# A minibinder against a betaproteobacterial ATP-binding protein

An arginine projected from a helix of the target, an ATP-binding protein from Betaproteobacteria, placing a positive charge beside a strand rich in aromatic residues. An 88-residue minibinder was modelled against this site. All structures and binding effects described here were inferred by computation, and none was measured.

Target sequence: MNPPEFERFQGNAQDRGVLFYYAGAFSPPVIAAAADSLKTRLATEDASGPAKRKLFSTFVEMAQNILHYAADTPAADGSPPAPHGAIAVGREDDPGSTGHYWIVCRNPVDQAYVERLACKLDAVRAMSLEQIKQSYREQLRNAEHARTDTISRGAGLGLLTIARDACAPLEYSFTPTTDPSGRTTLFYVKACI

Starting binder: GREELERAYARLRRQLADIERRHPGVRVRYFIEDNGVFLEVDIDPDSDSDSDSDSDSDSERARRRREAIFLAILRRVYGYADRVRAAR

That arginine was target R41. The binder's second strand paired with the backbone of target L19, Y21 and A23, while its second helix lay along the target helix carrying R41. Every swap was made in the binder, and each variant was compared with the running best, initially the starting design.

## The paired strand and neighbouring helix

One would expect the E40->I variant to bind far more weakly than the starting design. Binder E40, on the second strand, had rested against target A23. Isoleucine generally suits strands, but this variant could not be placed reliably on the target, and the old contact did not explain the loss.

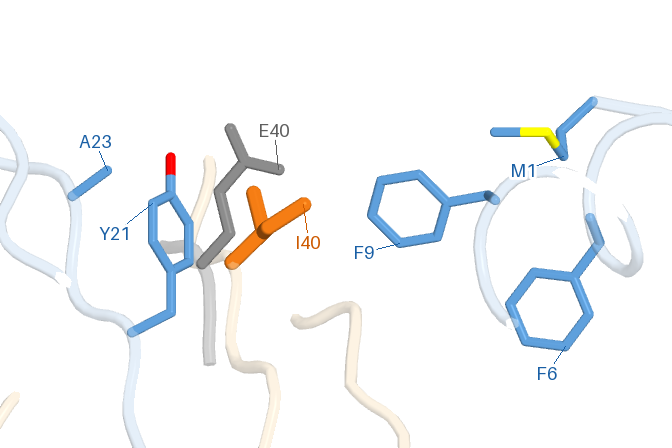
E40->I is shown near target F6, F9, Y21 and A23, with the old side chain gray, the new one orange and target residues blue. Only one of the repeated predictions is pictured each time, with dashes for its possible hydrogen bonds; the discussion ignores those that don't recur across predictions.

The predicted interaction suffered greatly with E67->T. From the second helix, binder E67 had hydrogen-bonded to target S27 and leaned on P29. No dependable binding arrangement emerged, perhaps because threonine is too short to reach S27 and is less comfortable in a helix.

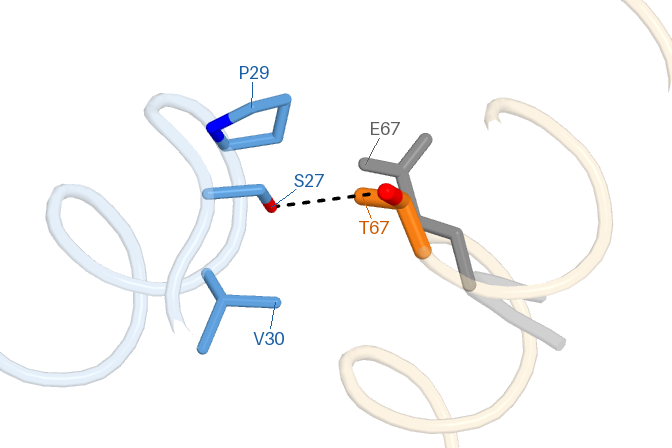
E67->T is shown with target S27, P29 and V30.

The V41->W swap sharply decreased computed affinity. Binder V41 had paired backbone to backbone with target A23, whereas the variant's position on the target was uncertain. The bulky indole may have left too little room for strand pairing.

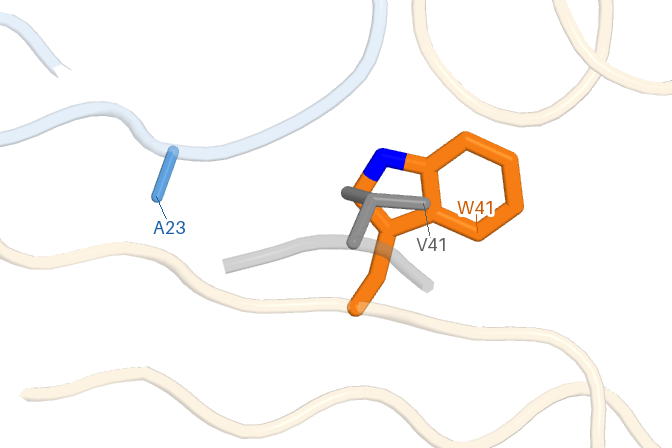
V41->W is shown beside target A23.

## The loop and helix around target R41

With G36->S, predicted binding came out much stronger, and this variant became the running best. In the binder's loop, glycine had only grazed target V18, L19 and R41. Serine settled against L19 and hydrogen-bonded to its backbone, although binder V37 lost its own bond to that residue and its contact with target F20. Serine may have helped both by adding contact and by restraining a flexible loop.

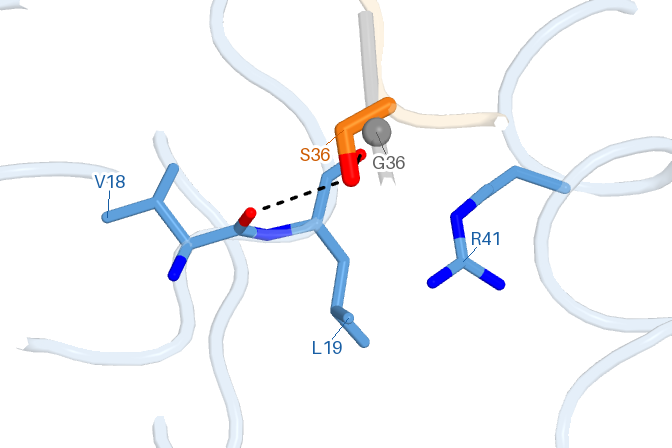
G36->S is shown with target V18, L19 and R41.

One would expect the R85->A variant to bind more tightly than the running best, and the swap was carried forward. Binder R85, on the second helix, had lain against target T40 and R41, while alanine scarcely reached R41. Removing a positive charge beside another plausibly outweighed the lost packing. The hydrogen bond to target L19 also passed from binder S36 back to V37.

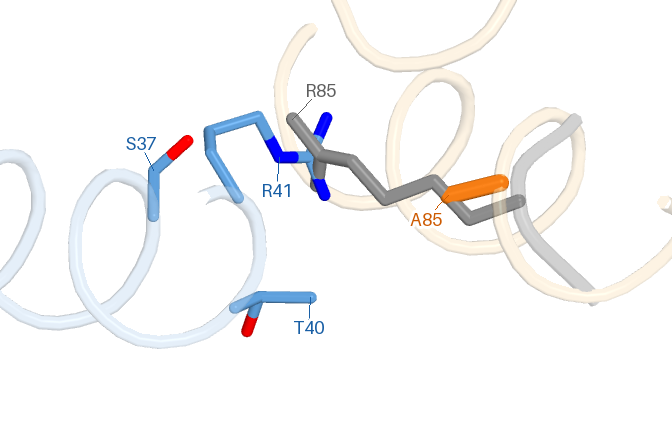
R85->A is shown with target S37, T40 and R41.

The modelled interaction benefited from E33->S + N35->R + F70->N, and all three entered the running best. Binder E33 had lacked a steady partner by this stage, whereas S33 made a backbone hydrogen bond with target R41. Binder R35 gave up asparagine's contacts with target L19, R41 and T44 and approached the like-charged R91.

On the second helix, binder N70 traded phenylalanine's packing against target G24 and A25 for a hydrogen bond to Y22. Binder D34 gained a backbone hydrogen bond with target R41, and binder D82 exchanged its salt bridge to that arginine for a hydrogen bond to target S37. The new polar contacts may have driven the gain, but no single swap could be credited.

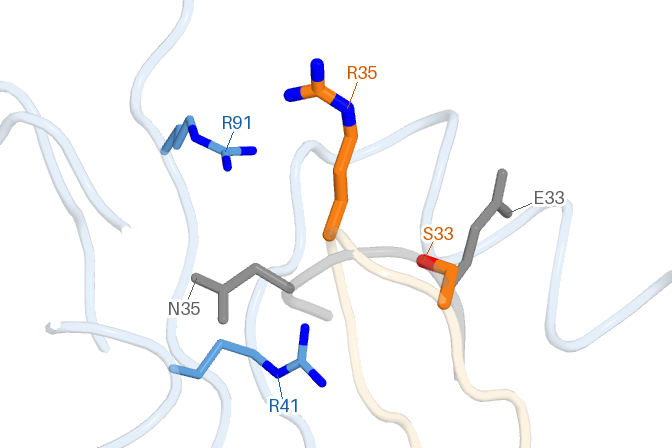
N35->R and E33->S are shown with target R41 and R91, with the old binder laid onto the new pose.

## The strand face against target F9

The F38->Y swap left predicted affinity about the same and was not kept. Binder F38 had nestled among target F9, A13, V18 and Y21. Tyrosine retained the aromatic neighbours and hydrogen-bonded to the backbone of target Q10, possibly offsetting the lost aliphatic contacts.

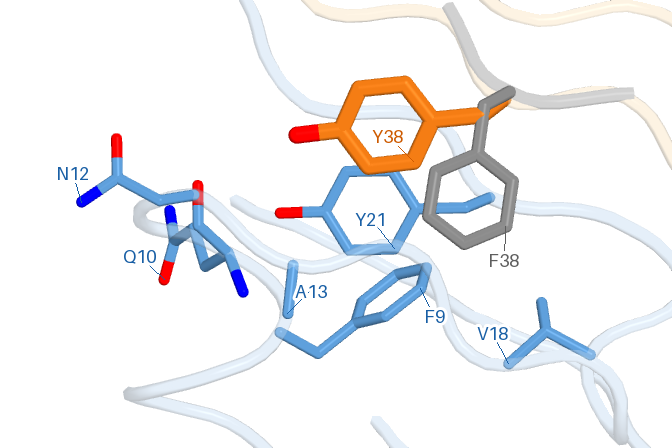
F38->Y is shown with target F9, Q10, A13, V18 and Y21.

With F38->M, computed binding came out about equal to the running best, which stayed in place. Methionine reached the same target residues as phenylalanine, suggesting that this hydrophobic patch did not require a ring.

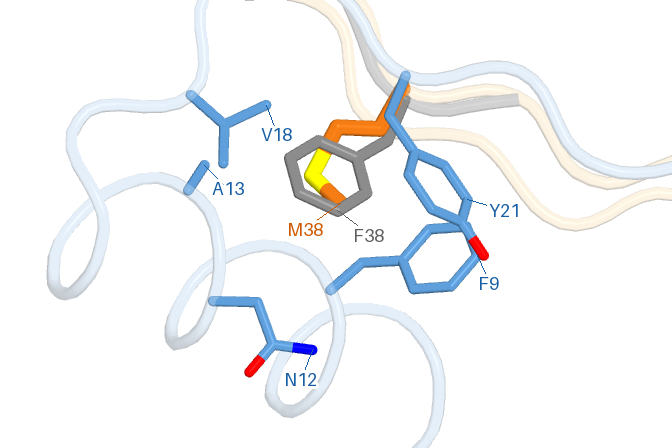
F38->M is shown among target F9, A13, V18 and Y21.

One would expect the F31->L variant to bind about as tightly as the running best. On the first strand, binder F31 had covered target F6, F9 and Q10. Leucine merely brushed target Q14, and binder F38 lost some packing too. Those contacts appeared dispensable, though F31 was retained.

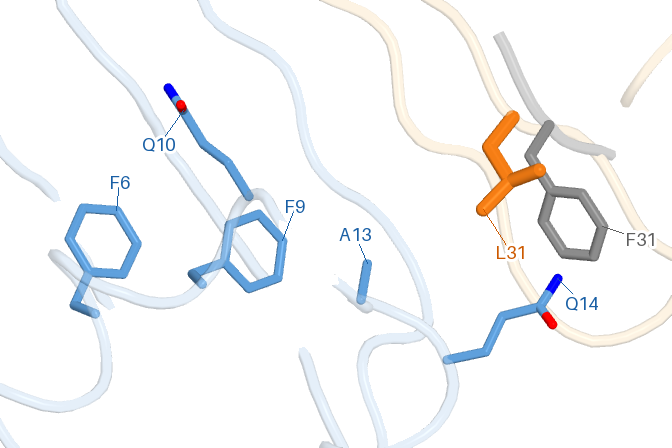
F31->L is shown with target F6, F9, Q10 and Q14.

## Along the binder's helices

The predicted interaction was essentially unaffected by N70->E, so N70 stayed. Glutamate preserved the hydrogen bond to target Y22, added another to the backbone of A25 and lay against that residue. The cost of partly burying a charge may have cancelled these gains.

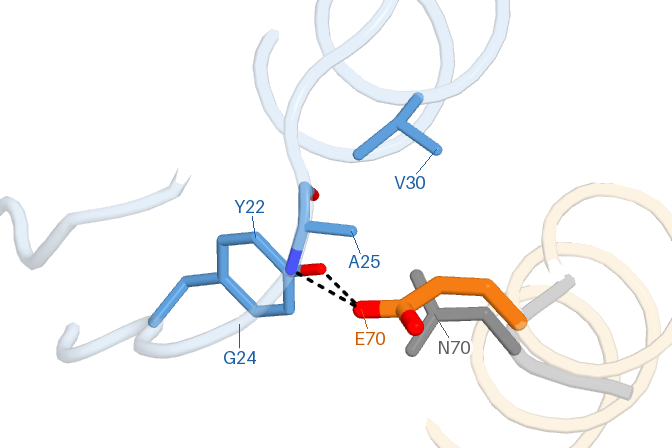
N70->E is shown with target Y22, G24, A25 and V30.

Together, R13->I + N70->E + A81->G greatly decreased modelled affinity and were dropped. Binder E70 again bonded to target Y22 and A25, now also touching V30. Binder position 13, on the first helix, had no steady target contact before or after, and position 81 kept its backbone hydrogen bond with target R41.

The contacts thus offered little explanation. Because N70->E alone had been neutral, suspicion fell on the other swaps or the combination. Glycine might have loosened the second helix, or isoleucine might have disturbed the fold.

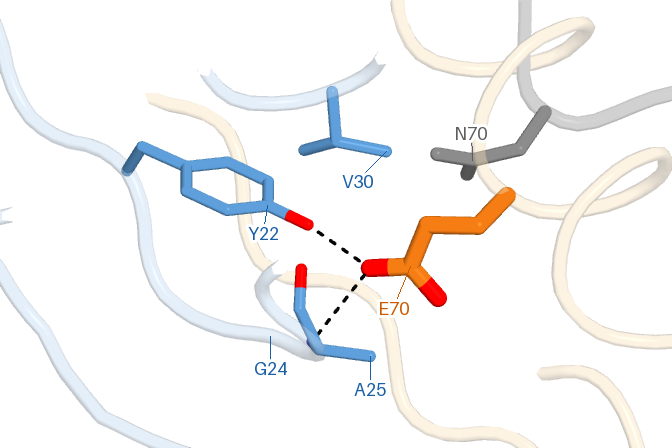
N70->E, from the combined variant, is shown with target Y22, A25 and V30.

With A85->F, predicted binding came out level with the running best, and alanine remained. The ring restored packing against target R41, while a backbone hydrogen bond from binder R35 to that arginine replaced those from S33 and D34. Tolerance of a large neutral residue supported the inference that the original arginine's drawback had been its charge.

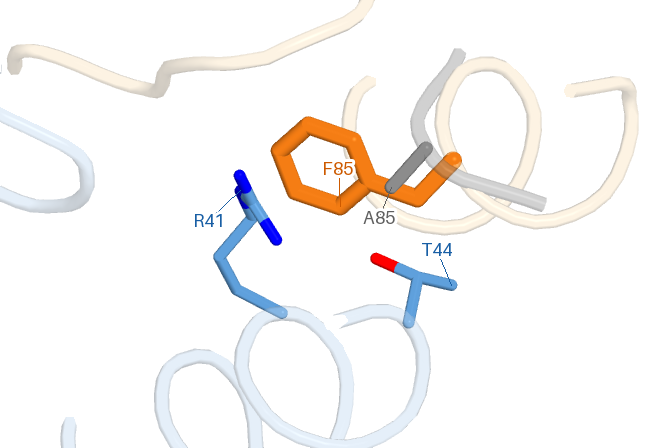
A85->F is shown with target R41 and T44.

## The paired strand and its flanks

One would expect the R35->L variant to bind with much the same strength, and it was not adopted. Leucine removed the positive charge near target R91 but made only glancing contacts. Any repulsion at this loop position was probably weak.

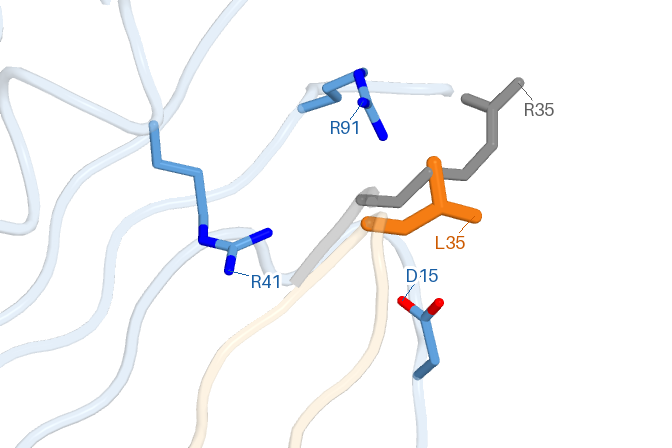
R35->L is shown with target D15, R41 and R91.

The computed interaction hardly changed with F31->I, which was also set aside. Isoleucine kept contact with target Q10 but lost F6 and F9, again suggesting that aromatic packing here contributed little.

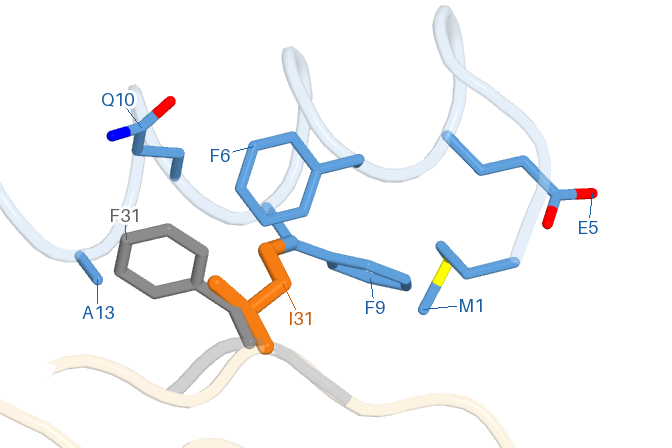
F31->I is shown with target F6, F9 and Q10.

The D82->R swap did not appreciably alter predicted affinity, so aspartate stayed. Binder D82 had hydrogen-bonded to target S37 and touched T40, whereas arginine formed a salt bridge with target D36. This target helix apparently offered a partner for either charge.

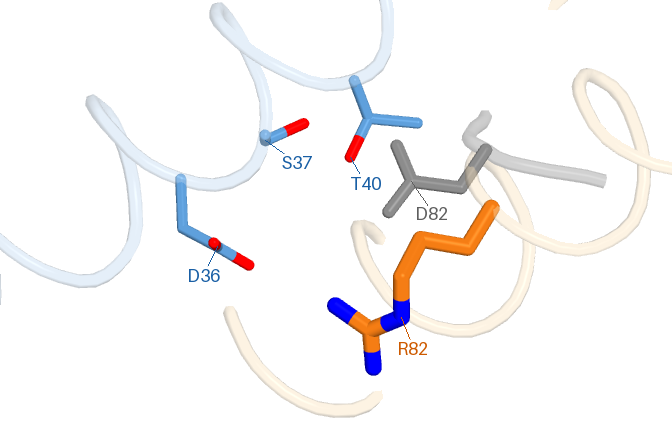
D82->R is shown with target D36, S37 and T40.

With F31->A + V37->L + D82->E, modelled binding came out about equal, leaving the running best unchanged. Binder A31 had no lasting target contact, and E82 lost the bond to target S37. Binder L37, like valine, paired with the backbone of target L19 and Y21 and rested against F20 and R41. The preserved pairing may have made the other losses tolerable.

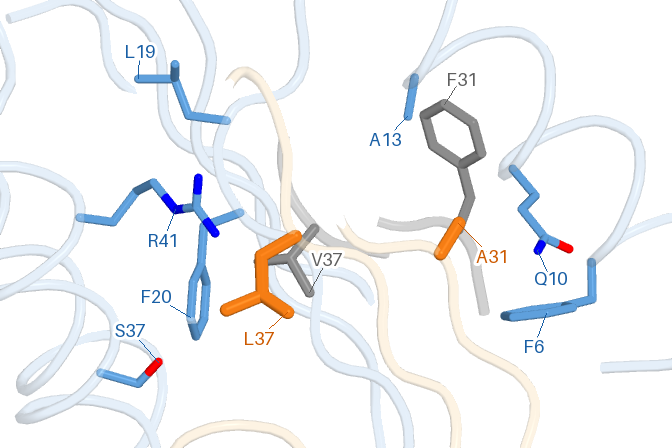
V37->L and F31->A are shown with target F6, Q10, L19, F20 and R41.

One would expect the R35->K + F38->L + R63->V variant to bind about as tightly as the running best, which it did not replace. Binder K35 no longer sat close to target R91, and V63 lost arginine's contact with target P80. Binder L38 kept target F9, A13 and Y21 as neighbours and exchanged V18 for Q10, consistent with a patch accepting varied hydrophobic shapes.

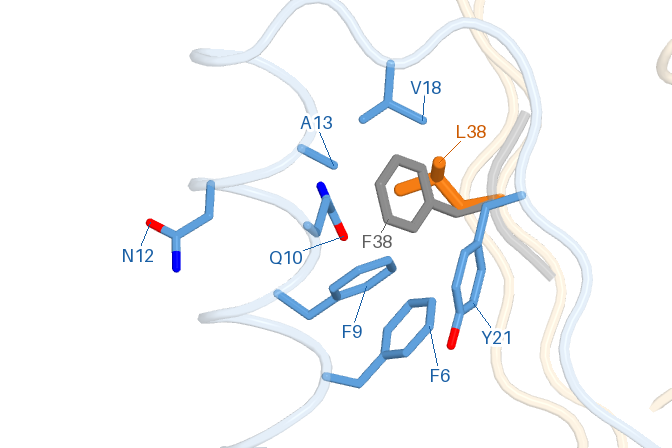
F38->L is shown with target F9, Q10, A13, V18 and Y21.

## The whole interface

The best design overall carried E33->S + N35->R + G36->S + F70->N + R85->A. Its interface was modelled with confidence, and its predicted binding was far stronger than that of the start.

Final binder: GREELERAYARLRRQLADIERRHPGVRVRYFISDRSVFLEVDIDPDSDSDSDSDSDSDSERARRRREAINLAILRRVYGYADRVAAAR

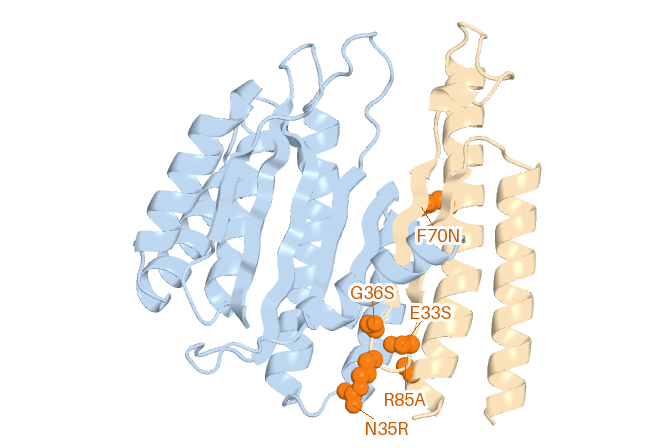
The final complex is shown with the target pale blue, the binder pale orange and side chains that differ from the start as orange spheres.

The predictions favored a binder whose V37, L39 and V41 paired with the backbone of target L19, Y21 and A23. Alongside, hydrophobic binder L71, L74 and Y78 covered the target's strand and adjoining helix, although these positions were never varied. Near target R41, serine was preferred to glycine at binder position 36, and a neutral side chain, small or large, to arginine at 85.

Binder position 38 accepted several sizeable, mostly hydrophobic side chains, and position 70 accepted asparagine or glutamate as a partner for target Y22. Binder positions 31, 35 and 82 were permissive. The predictions favored keeping binder E40, V41 and E67, where isoleucine, tryptophan and threonine, respectively, were costly, and avoiding the combination R13->I + N70->E + A81->G.